The starting design is a 63-residue minibinder that lies against its target, a BFN domain-containing protein, using three strands and a helix.

Target: MNHRAEVKGIGVGVDAQGGNVPAVVLQAREEYLPIVITSDQAQAIQLALSGEPFERPLTHDLLVEMITEFGGAIDSIRIDDLSDGTFFAKIDAERYEDGEPKTFVFDARPSDAVSLAVRVDCPIIVSDEVLDEAGQPPERFDLGEQSDEHDDLDF

Starting design: SPRRLRVLIFVMYKDENGKPKQDVYSHIADSEEEVERIFRRYVKKHPGELVIVGSFDADLKNQ

Backbone model:
């Protein structure tokens, strides 16, 4: 089964060595899916989410322009494969050639696929297989309800 | 603006077989300072693991 995802935004994290690790956070099937990406990839997605169309073209802006000028369109992207902790995406595209539709499927990194999808406002689709392996419903806490005690912190 | 923030904490690790796993925690915060405090609490409690925080306006979740 395939589910339409929403981009919630860019998360930030800290790894075991204290290094900064960004991630794009998706929501599908009422579950959250963080996908670790690079800082440059996070910037590309964040610029698309902000809607600043007059900035110097990024690679993804150039890609959309080229696809469009050649008569094509991006129909959707899919995140439907996960292997050894690495997510894989597909871009579903089409163009008309002499009055006939022709479809294309491109392999892509999830970061590039999401960046393009936000720019062209196409569906982002996540499979049950990916969500079953890497999605998680949250364990909820209110401010007054904690297994994470405040008195353990040195603020 | 007194908006409430949904805070998602992802604690990412590998199980005994080396398979990637994660735990997800959701909190409500009233300020970015509180988001940072929550995030740092999880980082301190989970040494050696990747901890990721994301936050968004909780009111937008109902759209």
């Amino acid at each position: 089964m395939n589910h339409r995802a929403e981009v919630k935004g860019i998360g930030v994290g800290v790894d075991a060595q204290g290094g900064n690790v960004p991630a794009v956070v998706l929501q599908a099937r009422e579950e959250y899916l963080p996908i670790v990406i690079t800082s440059d990839q996070a910037q590309a997605i964040q610029l698309a989410l902000s809607g600043e169309p007059f900035e110097r073209p990024l690679t993804h802006d150039l890609l959309v322009e080229m696809i469009t000028e050649f008569g094509g369109a991006i129909d959707s992207i899919r995140i439907d494969d996960l292997s050894d902790g690495t997510f894989f995406a597909k871009i579903d595209a089409e163009r008309y050639e002499d009055g006939e539709p022709k479809t294309f499927v491109f392999d892509a990194r999830p970061s590039d696929a999401v960046s393009l999808a936000v720019r062209v406002d196409c569906p982002i689709i996540v499979s049950d297989e990916v969500l079953d392996e890497a999605g998680q419903p949250p364990e909820r806490f209110d401010l007054g309800e904690q297994s994470d005690e405040h008195d353990d912190l040195d603020f | 603006s007194p908006r409430r923030l949904r805070v998602l904490i992802f604690v990412m690790y590998k199980d005994e077989n080396g398979k990637p796993k994660q735990d997800v925690y959701s909190h409500i915060a009233d300020s970015e300072e509180e988001v940072e405090r929550i995030f740092r609490r999880y980082v301190k409690k989970h040494p050696g693991e990747l901890v990721i925080v994301g936050s968004f306006d909780a009111d937008l979740k109902n759209q």

The binder's first strand rests on the target's sheet around Tyr32 and Pro34. Its second pairs backbone to backbone with target Glu139 and Phe141, and its third with target Val12 and Val14. All structures and outcomes here are computed views of the interface, with no lab measurement behind them. Each variant is compared with the parent sequence, the best design up to that point.

The first edit, F39K, replaces a phenylalanine in the binder's helix that packs on target Gly13 and Val14. The variant's predicted grip is far looser than before. Lysine only grazes Val14, and a flexible, charged chain is probably a poor cover for this nonpolar spot.

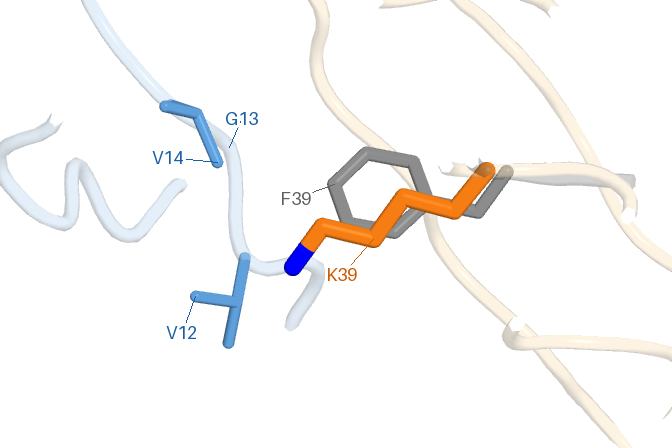
F39K beside target Val12, Gly13 and Val14, with the old side chain gray, the new one orange and the target's residues blue. Here and below, any dashes link polar atoms that lie close in one sampled model; the text counts only contacts that most of the models share.

F56L changes a third-strand ring that lies against target Lys8. This edit greatly weakens modelled binding. Leucine reaches both Lys8 and Tyr32, but the binder's pose shifts, suggesting that the flat ring helps seat the strand.

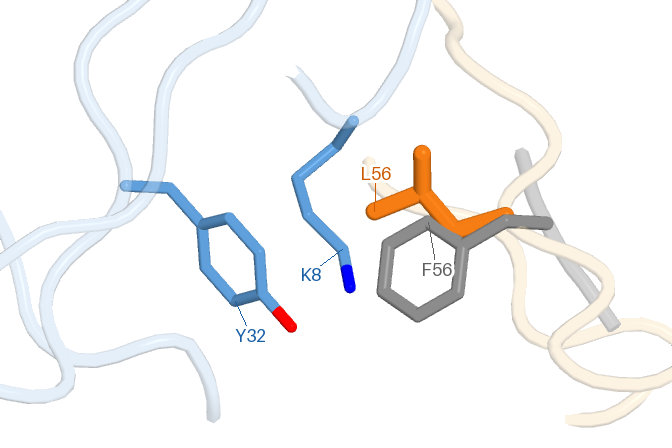
F56L with target Lys8 and Tyr32.

Next the binder is altered by L50K, where leucine packs on target Asp15 and Val21. Its computed grip is loosened sharply. Lysine keeps those neighbors, so the contacts alone don't explain the loss. Its charge may be unwelcome beside Val21, even with an aspartate nearby.

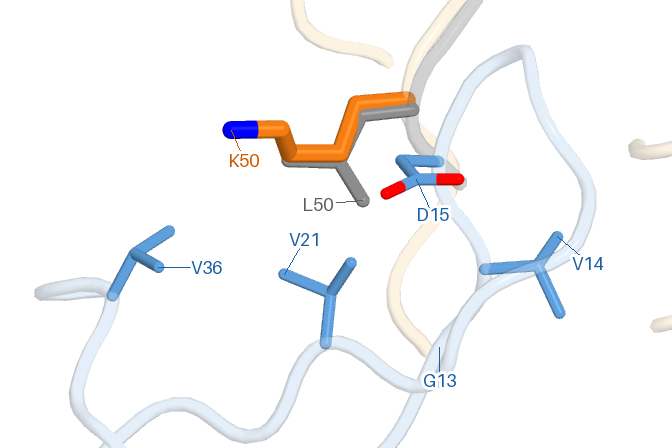
L50K with target Val14, Asp15 and Val21.

In the first strand, binder Phe10 spans target Val25, Tyr32 and Pro34. Introduced into the parent sequence, F10I produces a large loss in predicted binding. Isoleucine holds only Pro34, apparently lacking the reach to cover the whole patch.

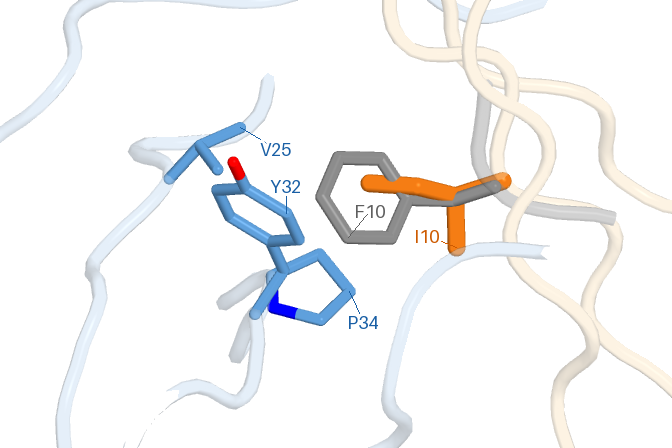
F10I with target Val25, Tyr32 and Pro34.

Y25R replaces a second-strand tyrosine that rests on target Glu139 and Phe141. The variant's expected grip is looser than before. Arginine keeps Phe141 but loses Glu139 despite their opposite charges, so ring packing likely matters more here than charge.

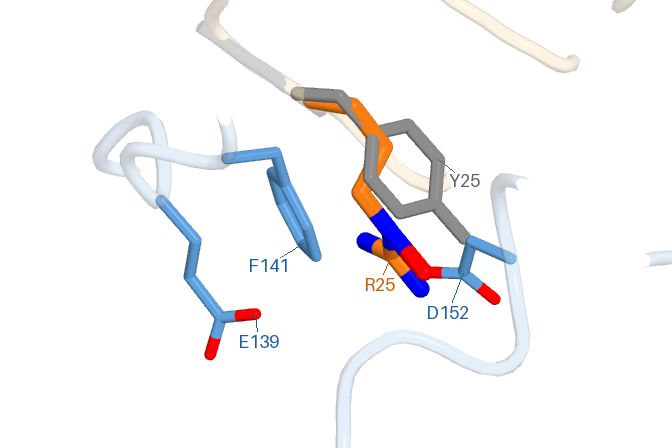
Y25R with target Glu139 and Phe141.

D30Y and E49D arrive together in the binder's loops. Asp30 has no stable contact, while Glu49 brushes target Val14, Asp15 and Ala16. The pair strengthens predicted binding and is carried into the new parent sequence. Tyr30 grazes target Gln146, Asp49 keeps the same light contacts, and binder Arg41 now packs on target Phe155. These small changes offer no clear explanation, and neither edit can be credited alone.

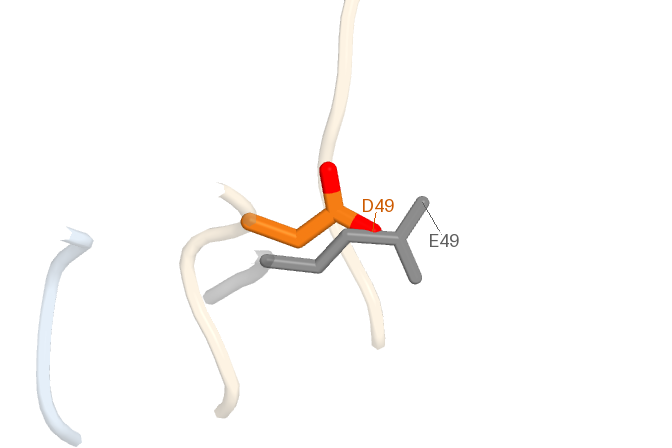
E49D, with no target residue close enough to be drawn.

The binder is then altered by Y25L and L50D, removing the ring on target Glu139 and Phe141 and the leucine on Asp15 and Val21. Its modelled grip is greatly loosened. Leu25 hardly reaches Phe141, and binder Ser26 loses its backbone hydrogen bond to that residue. Asp50 leaves Val21 and sits against Asp15, a like charge. Either edit could be responsible, or both.

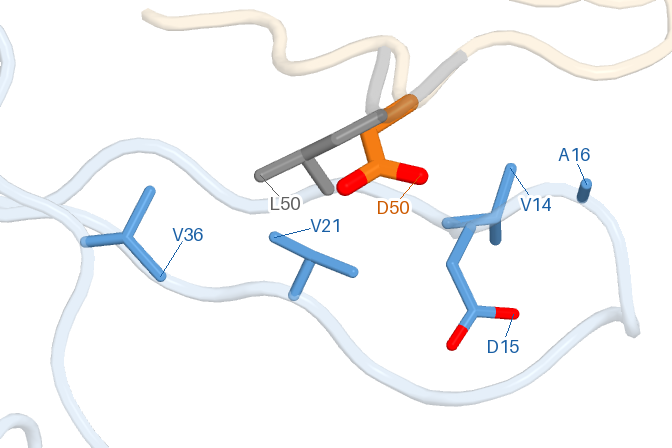
L50D with target Val14, Asp15 and Val21.

Gly54, in the binder's third strand, has no side chain and only skims target Gly11. Introducing G54L produces a gain in predicted binding, and the edit joins the parent sequence. Leucine packs on target Lys8, Gly9, Gly11 and Val25. Glycines leave room on the face of a sheet, and the leucine plausibly fills that hollow.

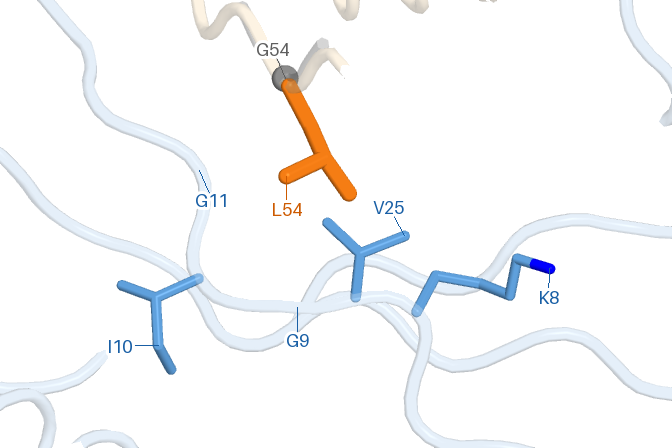
G54L with target Lys8, Gly9, Gly11 and Val25.

V24P and L54P change that leucine along with binder Val24, which packs on target Gln136 and Pro138 and pairs with the backbone of Glu139. The variant's predicted grip is far looser than before. No reliable pose emerges, so there are no new contacts to read. Proline lacks a backbone NH and fits poorly in strands, so either edit might disrupt the pairing or the fold.

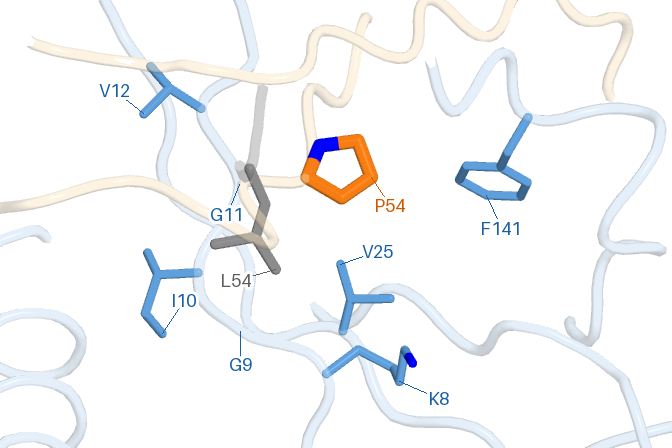
L54P with target Lys8, Gly9, Gly11 and Val25.

V24L revisits the valine on target Gln136, Pro138 and Glu139, alongside K45R at a helix lysine that brushes target Asp154 and Phe155. Together they leave computed binding about as it is, and neither is kept. Leu24 packs on target Tyr32, Gln136 and Glu139 but loses the backbone hydrogen bond, while Arg45 grazes Asp151. The gains and losses may roughly cancel.

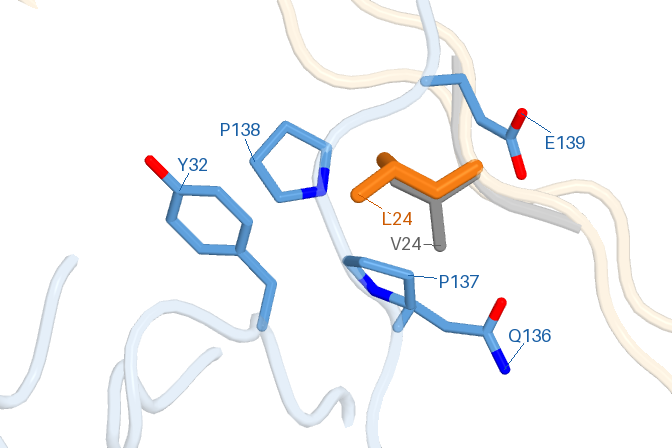
V24L with target Tyr32, Gln136, Pro138 and Glu139.

The binder is next altered by R6A and Q63N. In the parent sequence, Arg6 sits near the like charge of target Arg140 but forms a salt bridge with Asp142, and Gln63 has no stable contact. The predicted grip is loosened. Neither new residue holds on to the target, and binder Ser26 stops packing on Arg140. The lost salt bridge is the likelier cause, though the edits are not tested separately.

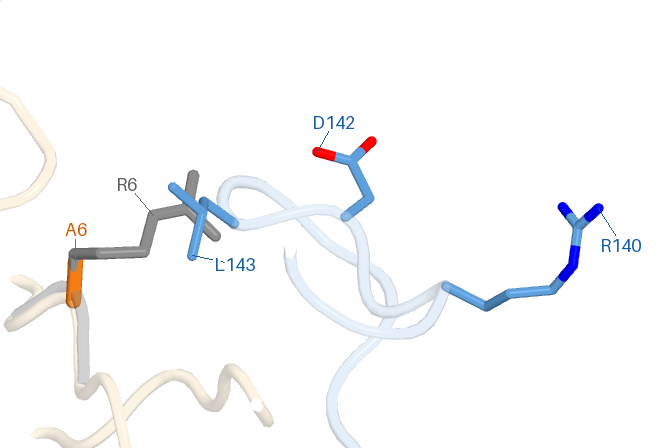
R6A with target Arg140 and Asp142.

Glu36, in the binder's helix, makes no lasting contact with the target. Introduced into the parent sequence, E36K produces essentially no change in modelled binding and is not retained. Lysine makes no lasting contact either, which is probably why reversing the charge matters so little.

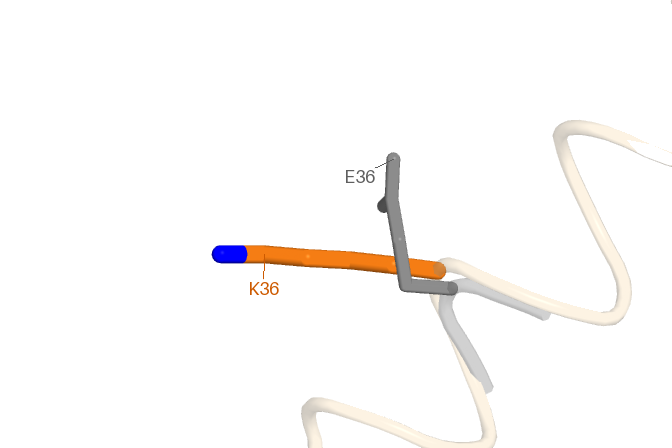
E36K, with no target residue near enough to be drawn.

L8F enlarges a first-strand leucine that packs on target Tyr32, while E34A trims a helix glutamate with no regular partner. The variant's expected grip is much looser than before. Phe8 touches Tyr32 and Pro138, and Ala34 grazes target Glu145, but binder Arg6 loses its salt bridge to Asp142. The ring may crowd the neighboring target loop, although E34A could also contribute.

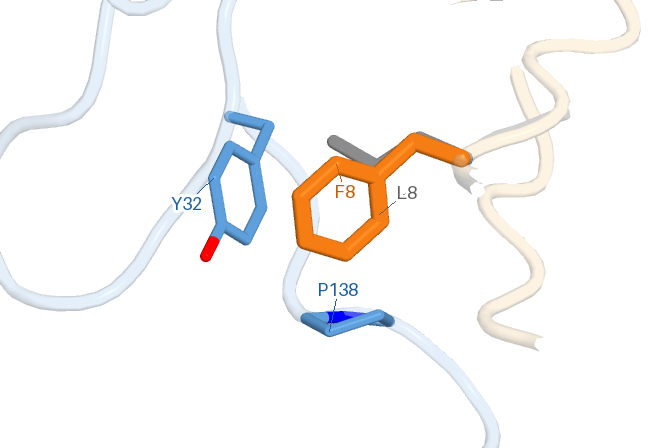
L8F with target Tyr32 and Pro138.

I38R and R41K both sit in the binder's helix, where Ile38 brushes target Phe155 and Arg41 packs on Asp151 and Phe155. The pair leaves predicted binding roughly as it is and is not carried forward. Arg38 finds no stable partner, and Lys41 only skims Asp152 and Phe155. The target's acidic tail may be too mobile for these contacts to count for much.

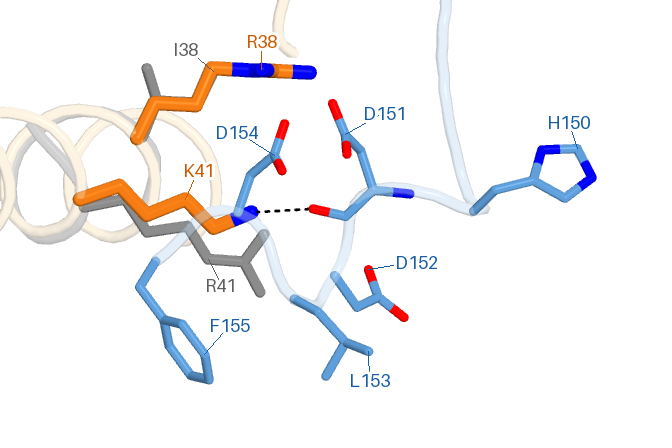
R41K and I38R with the target's tail, His150 to Phe155.

The binder is altered by L50Q, at a leucine that now packs on target Val14, Asp15 and Val21. Its computed grip is loosened. Glutamine keeps Asp15 but lets go of both valines. Taken with the lysine and aspartate variants, this suggests that the site prefers a nonpolar side chain, since even an uncharged polar one carries a cost.

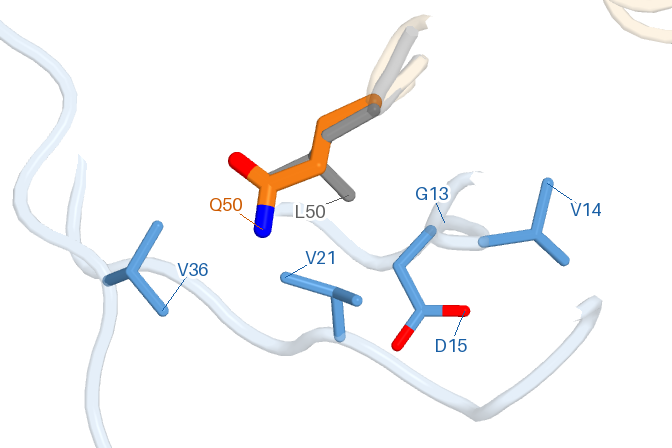
L50Q with target Val14, Asp15 and Val21.

F10Y adds a hydroxyl to the binder ring that covers target Val25, Tyr32 and Pro34. In the parent sequence, it produces a large loss in predicted binding. Tyrosine touches the same residues, so the contacts give no reason. The hydroxyl may be crowded, or buried without a partner. Alongside F10I, this points to a patch that fits phenylalanine closely.

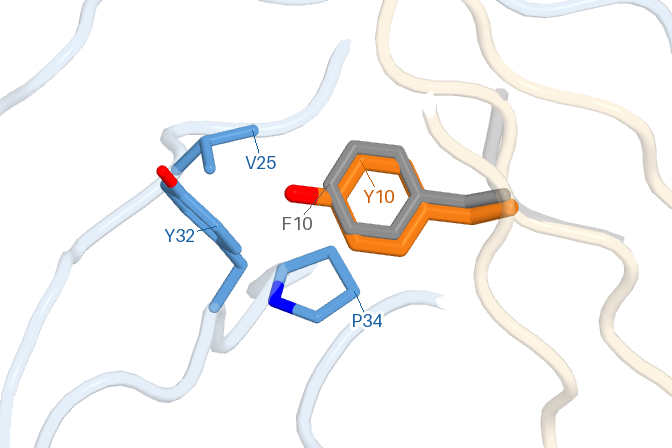
F10Y with target Val25, Tyr32 and Pro34.

K45R returns on its own, replacing the binder lysine that brushes target Asp154 and Phe155. The variant's modelled grip is about the same as before, and the edit is not kept. Arginine forms a salt bridge with Asp154, but an exposed ion pair on a flexible tail is probably worth little.

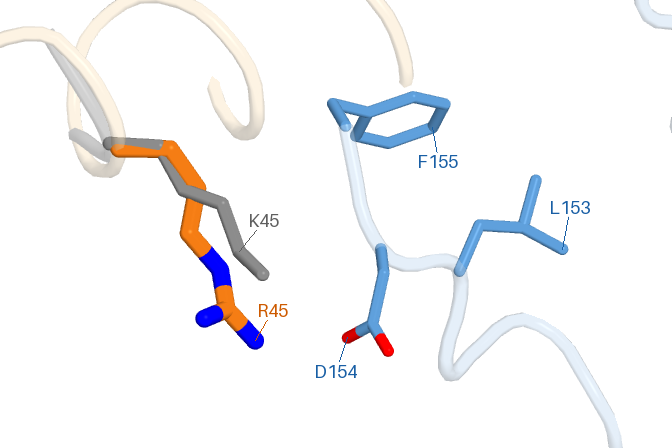
K45R with target Leu153, Asp154 and Phe155.

The best design overall carries D30Y, E49D and G54L. Its predicted binding is far better than that of the starting design, and its interface is modelled with confidence.

Final design: SPRRLRVLIFVMYKDENGKPKQDVYSHIAYSEEEVERIFRRYVKKHPGDLVIVLSFDADLKNQ

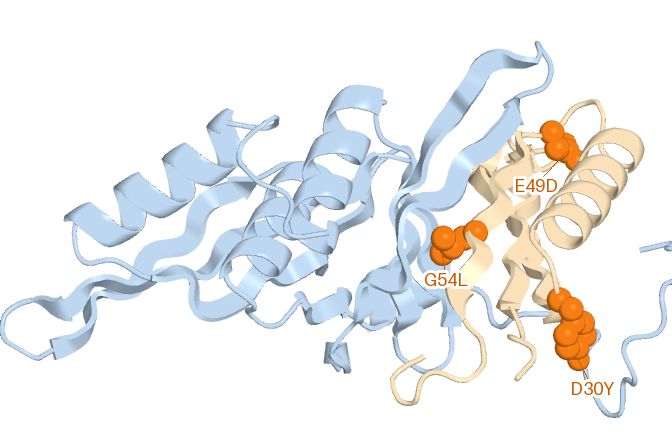
The final complex, with the target pale blue, the binder pale orange and the side chains that differ from the start as orange spheres.

The predictions favor a binder that pairs its strands with the target's backbone at Val12 and Val14 and at Glu139 and Phe141, then covers the nearby nonpolar surface with well-fitted side chains. That means phenylalanine at binder position 10 over target Val25, Tyr32 and Pro34, at 39 against Val14, and at 56 against Lys8. It also means leucine at 50 beside Val21, leucine at 54 over Gly9 and Gly11, and tyrosine at 25 on Glu139 and Phe141. With less certainty, they favor keeping binder Leu8 and Arg6, and retaining Tyr30 and Asp49 as a pair.

The same predictions argue against polar or charged side chains on the nonpolar patches, against aliphatic replacements for the packed rings, and against proline in the pairing strands. Reworking the helix's charges toward the target's acidic tail brings little predicted benefit.